Reading an antibody interface on a TfoX N-terminal domain

The starting design was an antibody Fv seated against helices and an adjoining loop of a TfoX N-terminal domain-containing protein from Alphaproteobacteria. All structures and binding effects here were predicted by computation, and none was measured.

Target sequence: MAYDEEVAERMRDGLTGLPDVREVKMMGGLCFLLSGNMIGGVFNERAGRERAGVPLFMFRVGKDNVTEALAVPNVSHMINGQRRMNGFVQIAAEECPDAVLTDLLSLSVSFVGALPPKSKA

Starting design: VH: QVQLVQSGAEVKKPGASVKVSCKASGYTSTAYFTNWMRQAPGQGLEWMGWIFSNGGRTTYADKFQGRVTFTLDTSISTAYMELSRLRSDDTAVYYCARSRISLLIRAYWGQGTLVTVSS VL: DVVMTQSPLSLPVTLGQPASISCRSSQSLQDSNGNNLLHWYLQKPGQSPQLLIYLASNRASGVPDRFSGSGSGTDFTLKISRVEAEDVGVYYCMQVLQQPPTFGQGTKLEIK

Backbone model:
Amino acid sequence: MAYDEEVAERMRDGLTGLPDVREVKMMGGLCFLLSGNMIGGVFNERAGRERAGVPLFMFRVGKDNVTEALAVPNVSHMINGQRRMNGFVQIAAEECPDAVLTDLLSLSVSFVGALPPKSKA
Amino acid sequence: QVQLVQSGAEVKKPGASVKVSCKASGYTSTAYFTNWMRQAPGQGLEWMGWIFSNGGRTTYADKFQGRVTFTLDTSISTAYMELSRLRSDDTAVYYCARSRISLLIRAYWGQGTLVTVSS
Amino acid sequence: DVVMTQSPLSLPVTLGQPASISCRSSQSLQDSNGNNLLHWYLQKPGQSPQLLIYLASNRASGVPDRFSGSGSGTDFTLKISRVEAEDVGVYYCMQVLQQPPTFGQGTKLEIK
Repeated sequence: MAYDEEVAERMRDGLTGLPDVREVKMMGGLCFLLSGNMIGGVFNERAGRERAGVPLFMFRVGKDNVTEALAVPNVSHMINGQRRMNGFVQIAAEECPDAVLTDLLSLSVSFVGALPPKSKA
Repeated sequence: QVQLVQSGAEVKKPGASVKVSCKASGYTSTAYFTNWMRQAPGQGLEWMGWIFSNGGRTTYADKFQGRVTFTLDTSISTAYMELSRLRSDDTAVYYCARSRISLLIRAYWGQGTLVTVSS
Repeated sequence: DVVMTQSPLSLPVTLGQPASISCRSSQSLQDSNGNNLLHWYLQKPGQSPQLLIYLASNRASGVPDRFSGSGSGTDFTLKISRVEAEDVGVYYCMQVLQQPPTFGQGTKLEIK
């Protein structure tokens, strides 16, 4: 398990009241889906990185919204290897107070909520 | 087409209250901020605060703390601003603006509501 | 509160000529990512404010390319390369780094 359960609970609390939210373990972390579309997740920084093991939030904000997301304090691009993941941002949980979390969730829900629902189970 | 439509102009006496509504159409997110601003005649814009769509979270500018209340009716996508103990210097056009984050980036603005406070 | 100071406050311009509006903040508007948290709005006569430039230099959707924003830290500029009749109105800069968000006094652009 490559995610912090207390950080996952913060994500759950921030999503309280949204309909059709599911959690899926994948890629060594915990992903959150809104009507079948990924909105974000929690995972620990990979081994071999400068801050290995640090709990992170990840958010799918959409590529046209990345500039806006990066205006939120302590937010960075999501990097997979040497590749920037278009439309994704991340933030260390220890640098993400609840007000910052609310901004990022609102932006992600705004983008993902406009996408066509994917089938459920 | 996101559109914010505000309630009509109001004339009030000093000491009264006013409640301005702001109804959104075409906005599909269930997570959003509604900011309130005002503009006195011949003056610049002044921020009054915001209300977040979930959990009843609000922030009021210090100048208005204790006199202003923001509320929501999410079932009709409508935000409300109520300003009490009106004074003549509260005469202004009041604007709502809805955005995805609190920083007012890419906000949609209402048309404004003139509130006139006179004896 | 962060004080935003615009100059000039009144800007008469001949049609087709360039215009430039300055905005200065009492403290840096640059965040830890290097973004400048400053927006420019135009309020045309009888209308609500409309966004022109966000984060100092990014044009909002539908804004003509004759509008450009530049600057960083405490000093920011809005430029109009060739003023058209529809550009008349009051221009505001707005900072959103610190609560409360604050506006400049406005610059009234008018055709002489």

The prefixes H: and L: mark the binder's heavy and light chains, and unprefixed residues belong to the target. Numbering is sequential along each chain and follows no antibody scheme.

CDR-H3 lay at the centre, where H:Arg100 formed a salt bridge with Glu68, H:Ile101 rested against Glu68, Val72, Asp103 and Leu107, and H:Ser102 hydrogen-bonded to Asp103. CDR-H1 and CDR-H2 lined the helix from Thr102 to Ser110, while the light chain met Thr67, Ala71 and Val75. Each variant was built on and compared with the current lead, the best design up to that point.

1. For L:S32G/L:N33D, the predicted effect was negative. In CDR-L1, L:Asn33 had hydrogen-bonded to the Val75 backbone, whereas aspartate only grazed that loop. L:Gly32 gained a backbone hydrogen bond to Asn74, which the serine had hardly reached. Aspartate lacks asparagine's side-chain donor, a plausible cause, although the two changes were not separated.

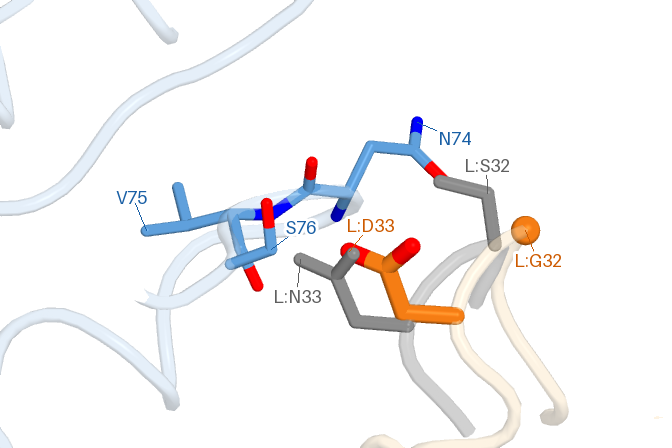
L:S32G/L:N33D beside Asn74, Val75 and Ser76, with the old binder laid onto the new pose, old side chains gray, new ones orange and target residues blue. The close-ups each come from a single predicted structure, whose polar contacts are dashed; the description keeps to bonds found in a majority of the models.

2. H:R57K, in CDR-H2, was expected to make little difference. Arginine's hydrogen bond to Thr102 gave way to glancing contacts between lysine and both Gly14 and Thr102. With the positive charge retained, that bond appeared dispensable.

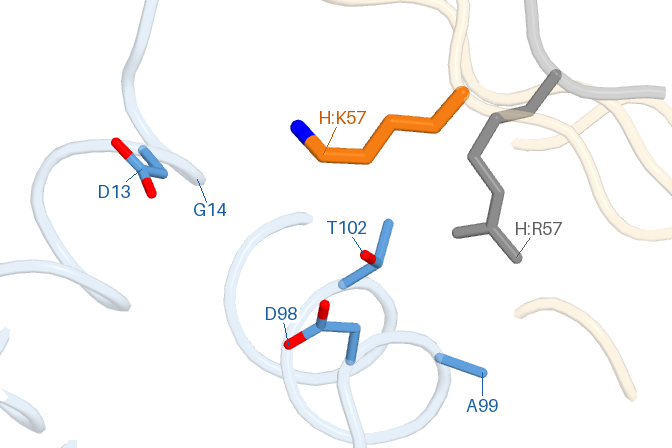
H:R57K with Asp13, Gly14, Asp98, Ala99 and Thr102 of the target.

3. The predicted effect of H:S102T was neutral. Threonine, which also carries a small hydroxyl side chain, preserved both the backbone and side-chain hydrogen bonds to Asp103. Added packing against Asp103, and between H:Leu103 and Val72, brought no clear benefit, so the starting design remained the current lead.

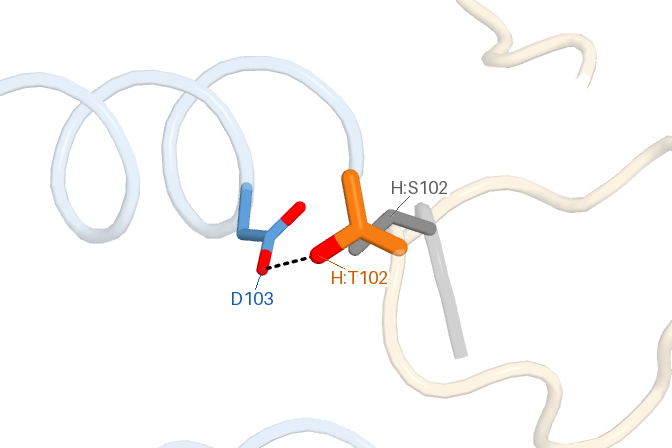
H:S102T next to the target's Asp103.

4. H:N54Y was expected to help greatly. The asparagine in CDR-H2 had made no steady contact, but tyrosine reached Leu15 and Leu18 and hydrogen-bonded to the Gly14 backbone. Its ring probably paid off by covering nonpolar surface that the shorter, polar side chain had left unused. This variant became the current lead.

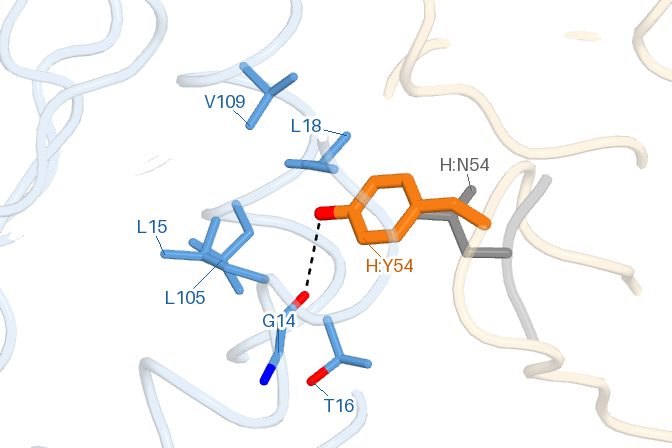
H:N54Y among target residues including Gly14, Leu15 and Leu18.

5. With H:I101S, predicted binding was essentially unchanged. Serine gave up isoleucine's contact with Asp103, kept those with Glu68 and Leu107, and added a hydrogen bond to Glu68. Elsewhere, the H:Arg100 salt bridge and a contact between L:Leu37 and Pro73 disappeared. The new bond may have offset these losses, but the change was not kept.

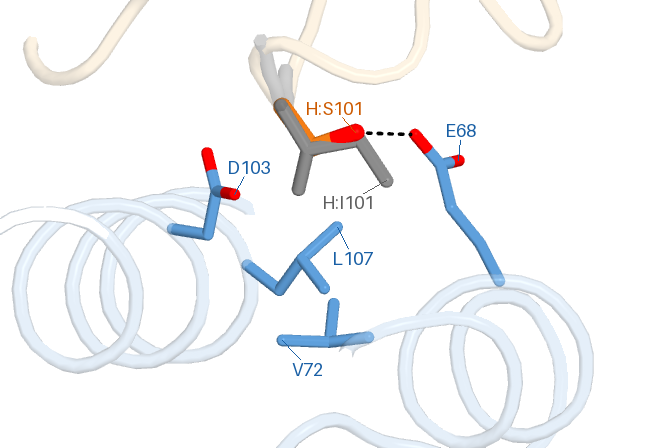
H:I101S with Glu68, Val72, Asp103 and Leu107 of the target.

6. H:Y54F was expected neither to help nor to hurt. Removing the hydroxyl removed the hydrogen bond to Gly14, while the ring still lay against Leu15 and Leu18. This suggested that the ring's packing supplied most of tyrosine's benefit. The current lead kept tyrosine.

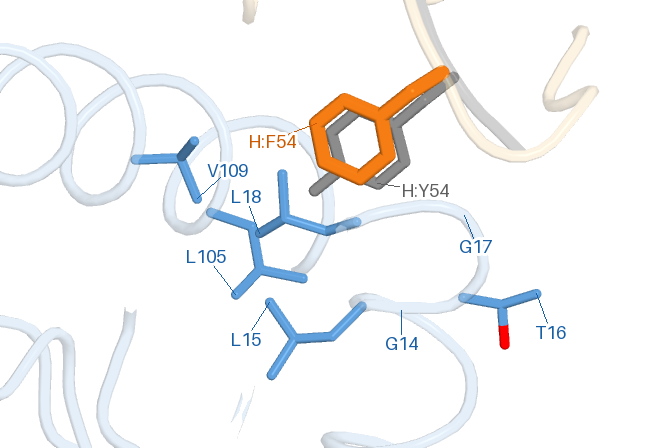
H:Y54F beside the target stretch from Gly14 to Leu18.

7. H:S102Y had a strongly negative predicted effect. The backbone hydrogen bond to Asp103 survived and tyrosine leaned on that residue, but the side-chain bond was lost. Unlike serine or threonine, tyrosine presumably held its hydroxyl too far out to serve so close a partner.

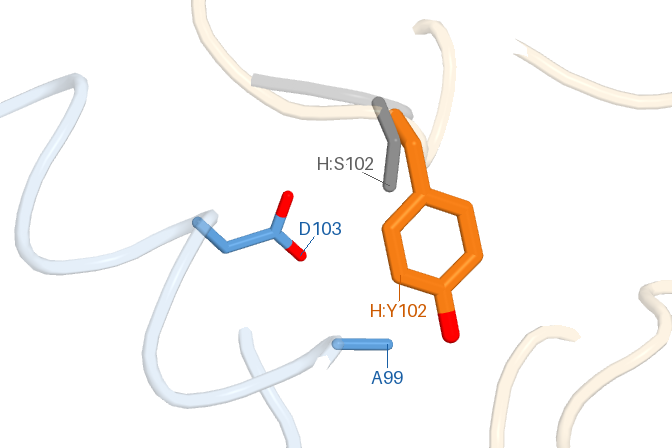
H:S102Y near the target's Ala99 and Asp103.

8. Together, H:A31V/L:S32G were expected to hurt. In CDR-H1, valine kept alanine's contact with Ser106 and backbone bond to Ser110 but no longer touched Val109. L:Gly32 replaced the serine's side-chain bond to Asn74 with a backbone bond. New contacts from H:Tyr54 to Thr16, Gly17 and Leu18 evidently did not compensate. Either valine's bulk or glycine's flexibility could have been responsible.

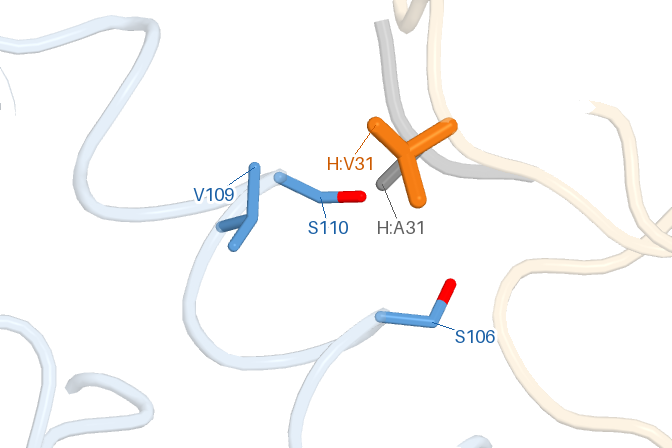
H:A31V with Ser106, Val109 and Ser110 of the target.

9. For H:I101R/L:L37I, the predicted effect was large and negative. H:Ile101 had contacted Glu68, Asp103 and Leu107, and L:Leu37 in CDR-L1 had touched Pro73. The variant could not be placed reliably on the target, so there were no new contacts to explain the result or apportion the blame.

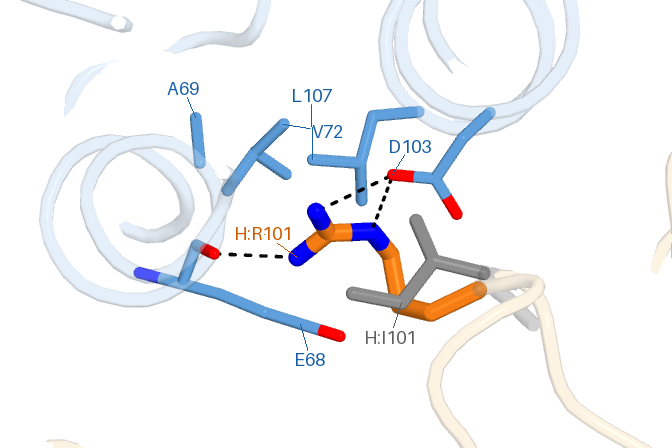
H:I101R with target residues including Glu68, Val72, Asp103 and Leu107.

10. H:S102D was expected to hurt badly. The backbone bond to Asp103 persisted, but a hydroxyl that had bonded to this acidic residue was replaced by a nearby negative charge. Repulsion, added to the lost hydrogen bond, was the likely reason.

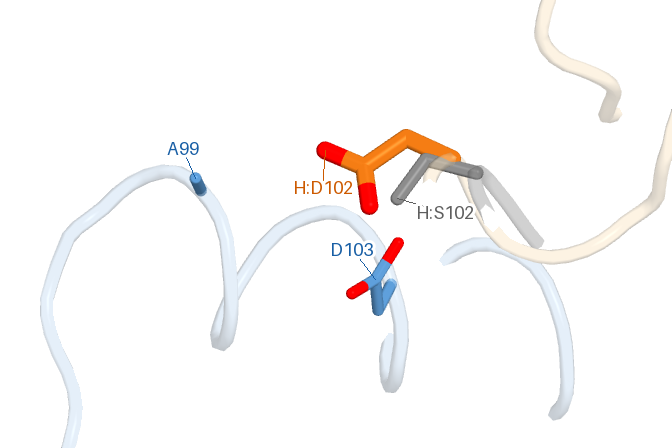
H:S102D near the target's Ala99 and Asp103.

11. The predicted effect of H:R57K/L:L37F was positive. Where arginine had only brushed Thr102, H:Lys57 lay against Gly14 and hydrogen-bonded to its backbone. L:Phe37 spread across Ala71, Val72 and Pro73, a nonpolar patch suited to a broad ring, whereas leucine had covered only Pro73. The neutral result for lysine in variant 2 hinted that phenylalanine mattered more, but that comparison lacked H:Tyr54. Both changes joined H:N54Y in the current lead.

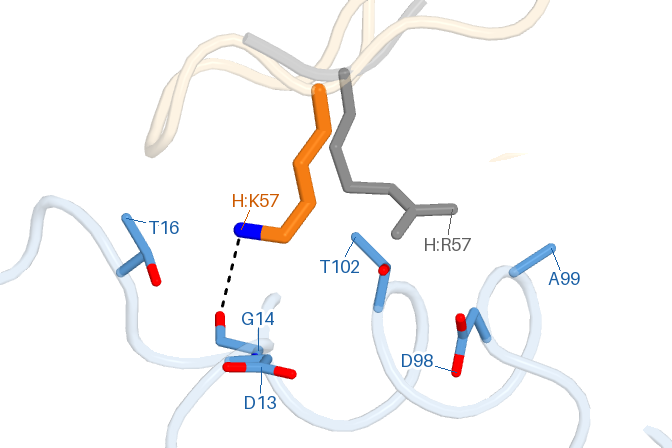
H:R57K among target residues including Gly14, Thr16 and Thr102.

12. H:Y54R/H:L103F was expected to hurt severely. H:Arg54 retained the contact with Leu18 and bonded to the backbones of Gly14 and Thr16, while H:Lys57 left Gly14 for Thr102. In CDR-H3, H:Phe103 touched Pro73 instead of leucine's partner, Val72. Placing a charge on the leucine patch may have been costly, but the contacts did not clearly explain so large a drop, and neither change was tried alone.

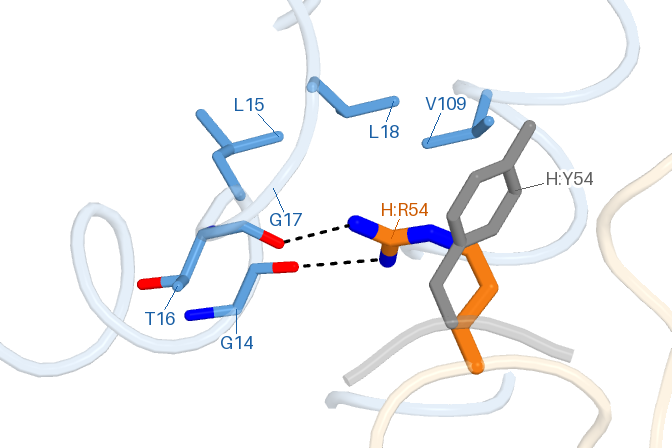
H:Y54R beside the target's Gly14 to Leu18 and Val109.

13. H:L103N left the prediction about where it had been. Leucine's packing against Val72 was exchanged for a hydrogen bond to the Ala71 backbone, and H:Lys57 lost its packing against Gly14. The position seemed to accept either kind of contact, and leucine stayed.

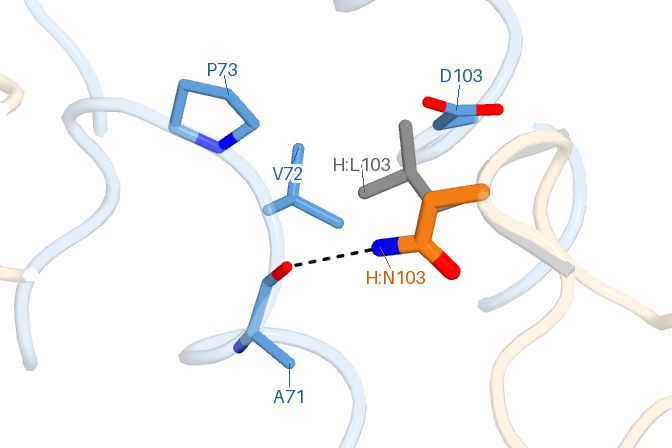
H:L103N with Ala71, Val72, Pro73 and Asp103 of the target.

14. H:I101S, now made alongside H:Lys57 and L:Phe37, had a negative predicted effect. Isoleucine had nestled against Val72, Asp103 and Leu107, whereas serine merely skimmed Glu68 and Asp103. H:Ala31 also lost its backbone bond to Ser110. Serine formed no hydrogen bond to Glu68 this time, which may explain the contrast with variant 5: the same change can behave differently in another background.

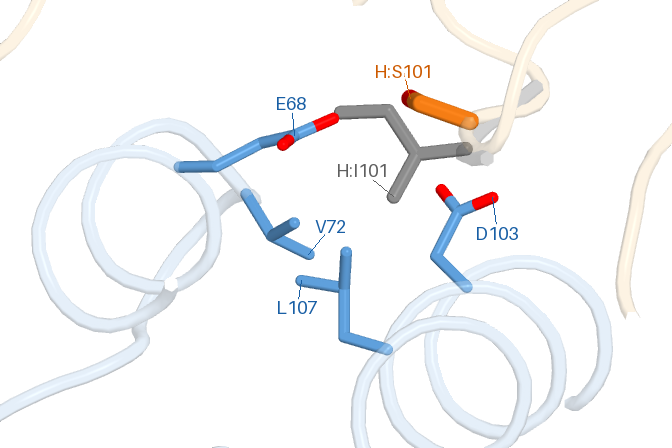
H:I101S amid the target's Glu68, Val72, Asp103 and Leu107.

The best design overall was variant 11, carrying H:N54Y/H:R57K/L:L37F. Its interface was modelled with confidence, and the predicted effect relative to the start was strongly positive.

Final design: VH: QVQLVQSGAEVKKPGASVKVSCKASGYTSTAYFTNWMRQAPGQGLEWMGWIFSYGGKTTYADKFQGRVTFTLDTSISTAYMELSRLRSDDTAVYYCARSRISLLIRAYWGQGTLVTVSS VL: DVVMTQSPLSLPVTLGQPASISCRSSQSLQDSNGNNFLHWYLQKPGQSPQLLIYLASNRASGVPDRFSGSGSGTDFTLKISRVEAEDVGVYYCMQVLQQPPTFGQGTKLEIK

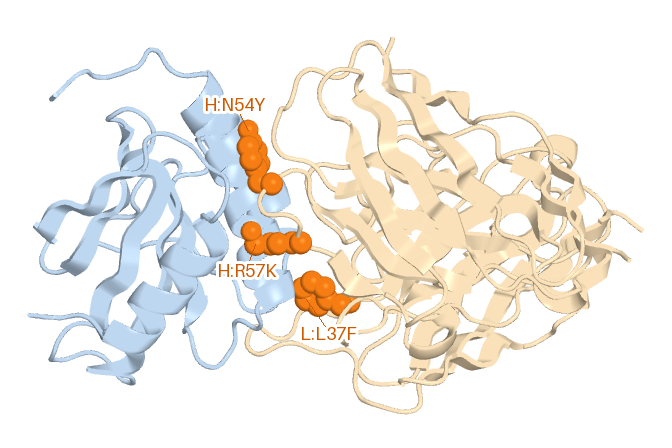
The whole final complex, with the target pale blue, the binder pale orange and the side chains that differ from the start as orange spheres.

Against this target, the predictions favored an aromatic ring, tyrosine or phenylalanine, at H:54 beside Leu18, and a small hydroxyl side chain, serine or threonine, at H:102 facing Asp103. They also favored phenylalanine at L:37 over Ala71 to Pro73, in combination with lysine at H:57. Isoleucine was the safer choice at H:101, while H:103 accepted leucine or asparagine. H:Arg100, H:Phe33 and H:Phe52 contacted the helices but were never varied.

The clearest things to avoid were a bulky or acidic side chain at H:102 and, in the final background, serine at H:101. Arginine at H:54 or H:101, valine at H:31, phenylalanine at H:103, glycine at L:32, aspartate at L:33 and isoleucine at L:37 appeared only in pairs expected to hurt, so their individual costs remained uncertain.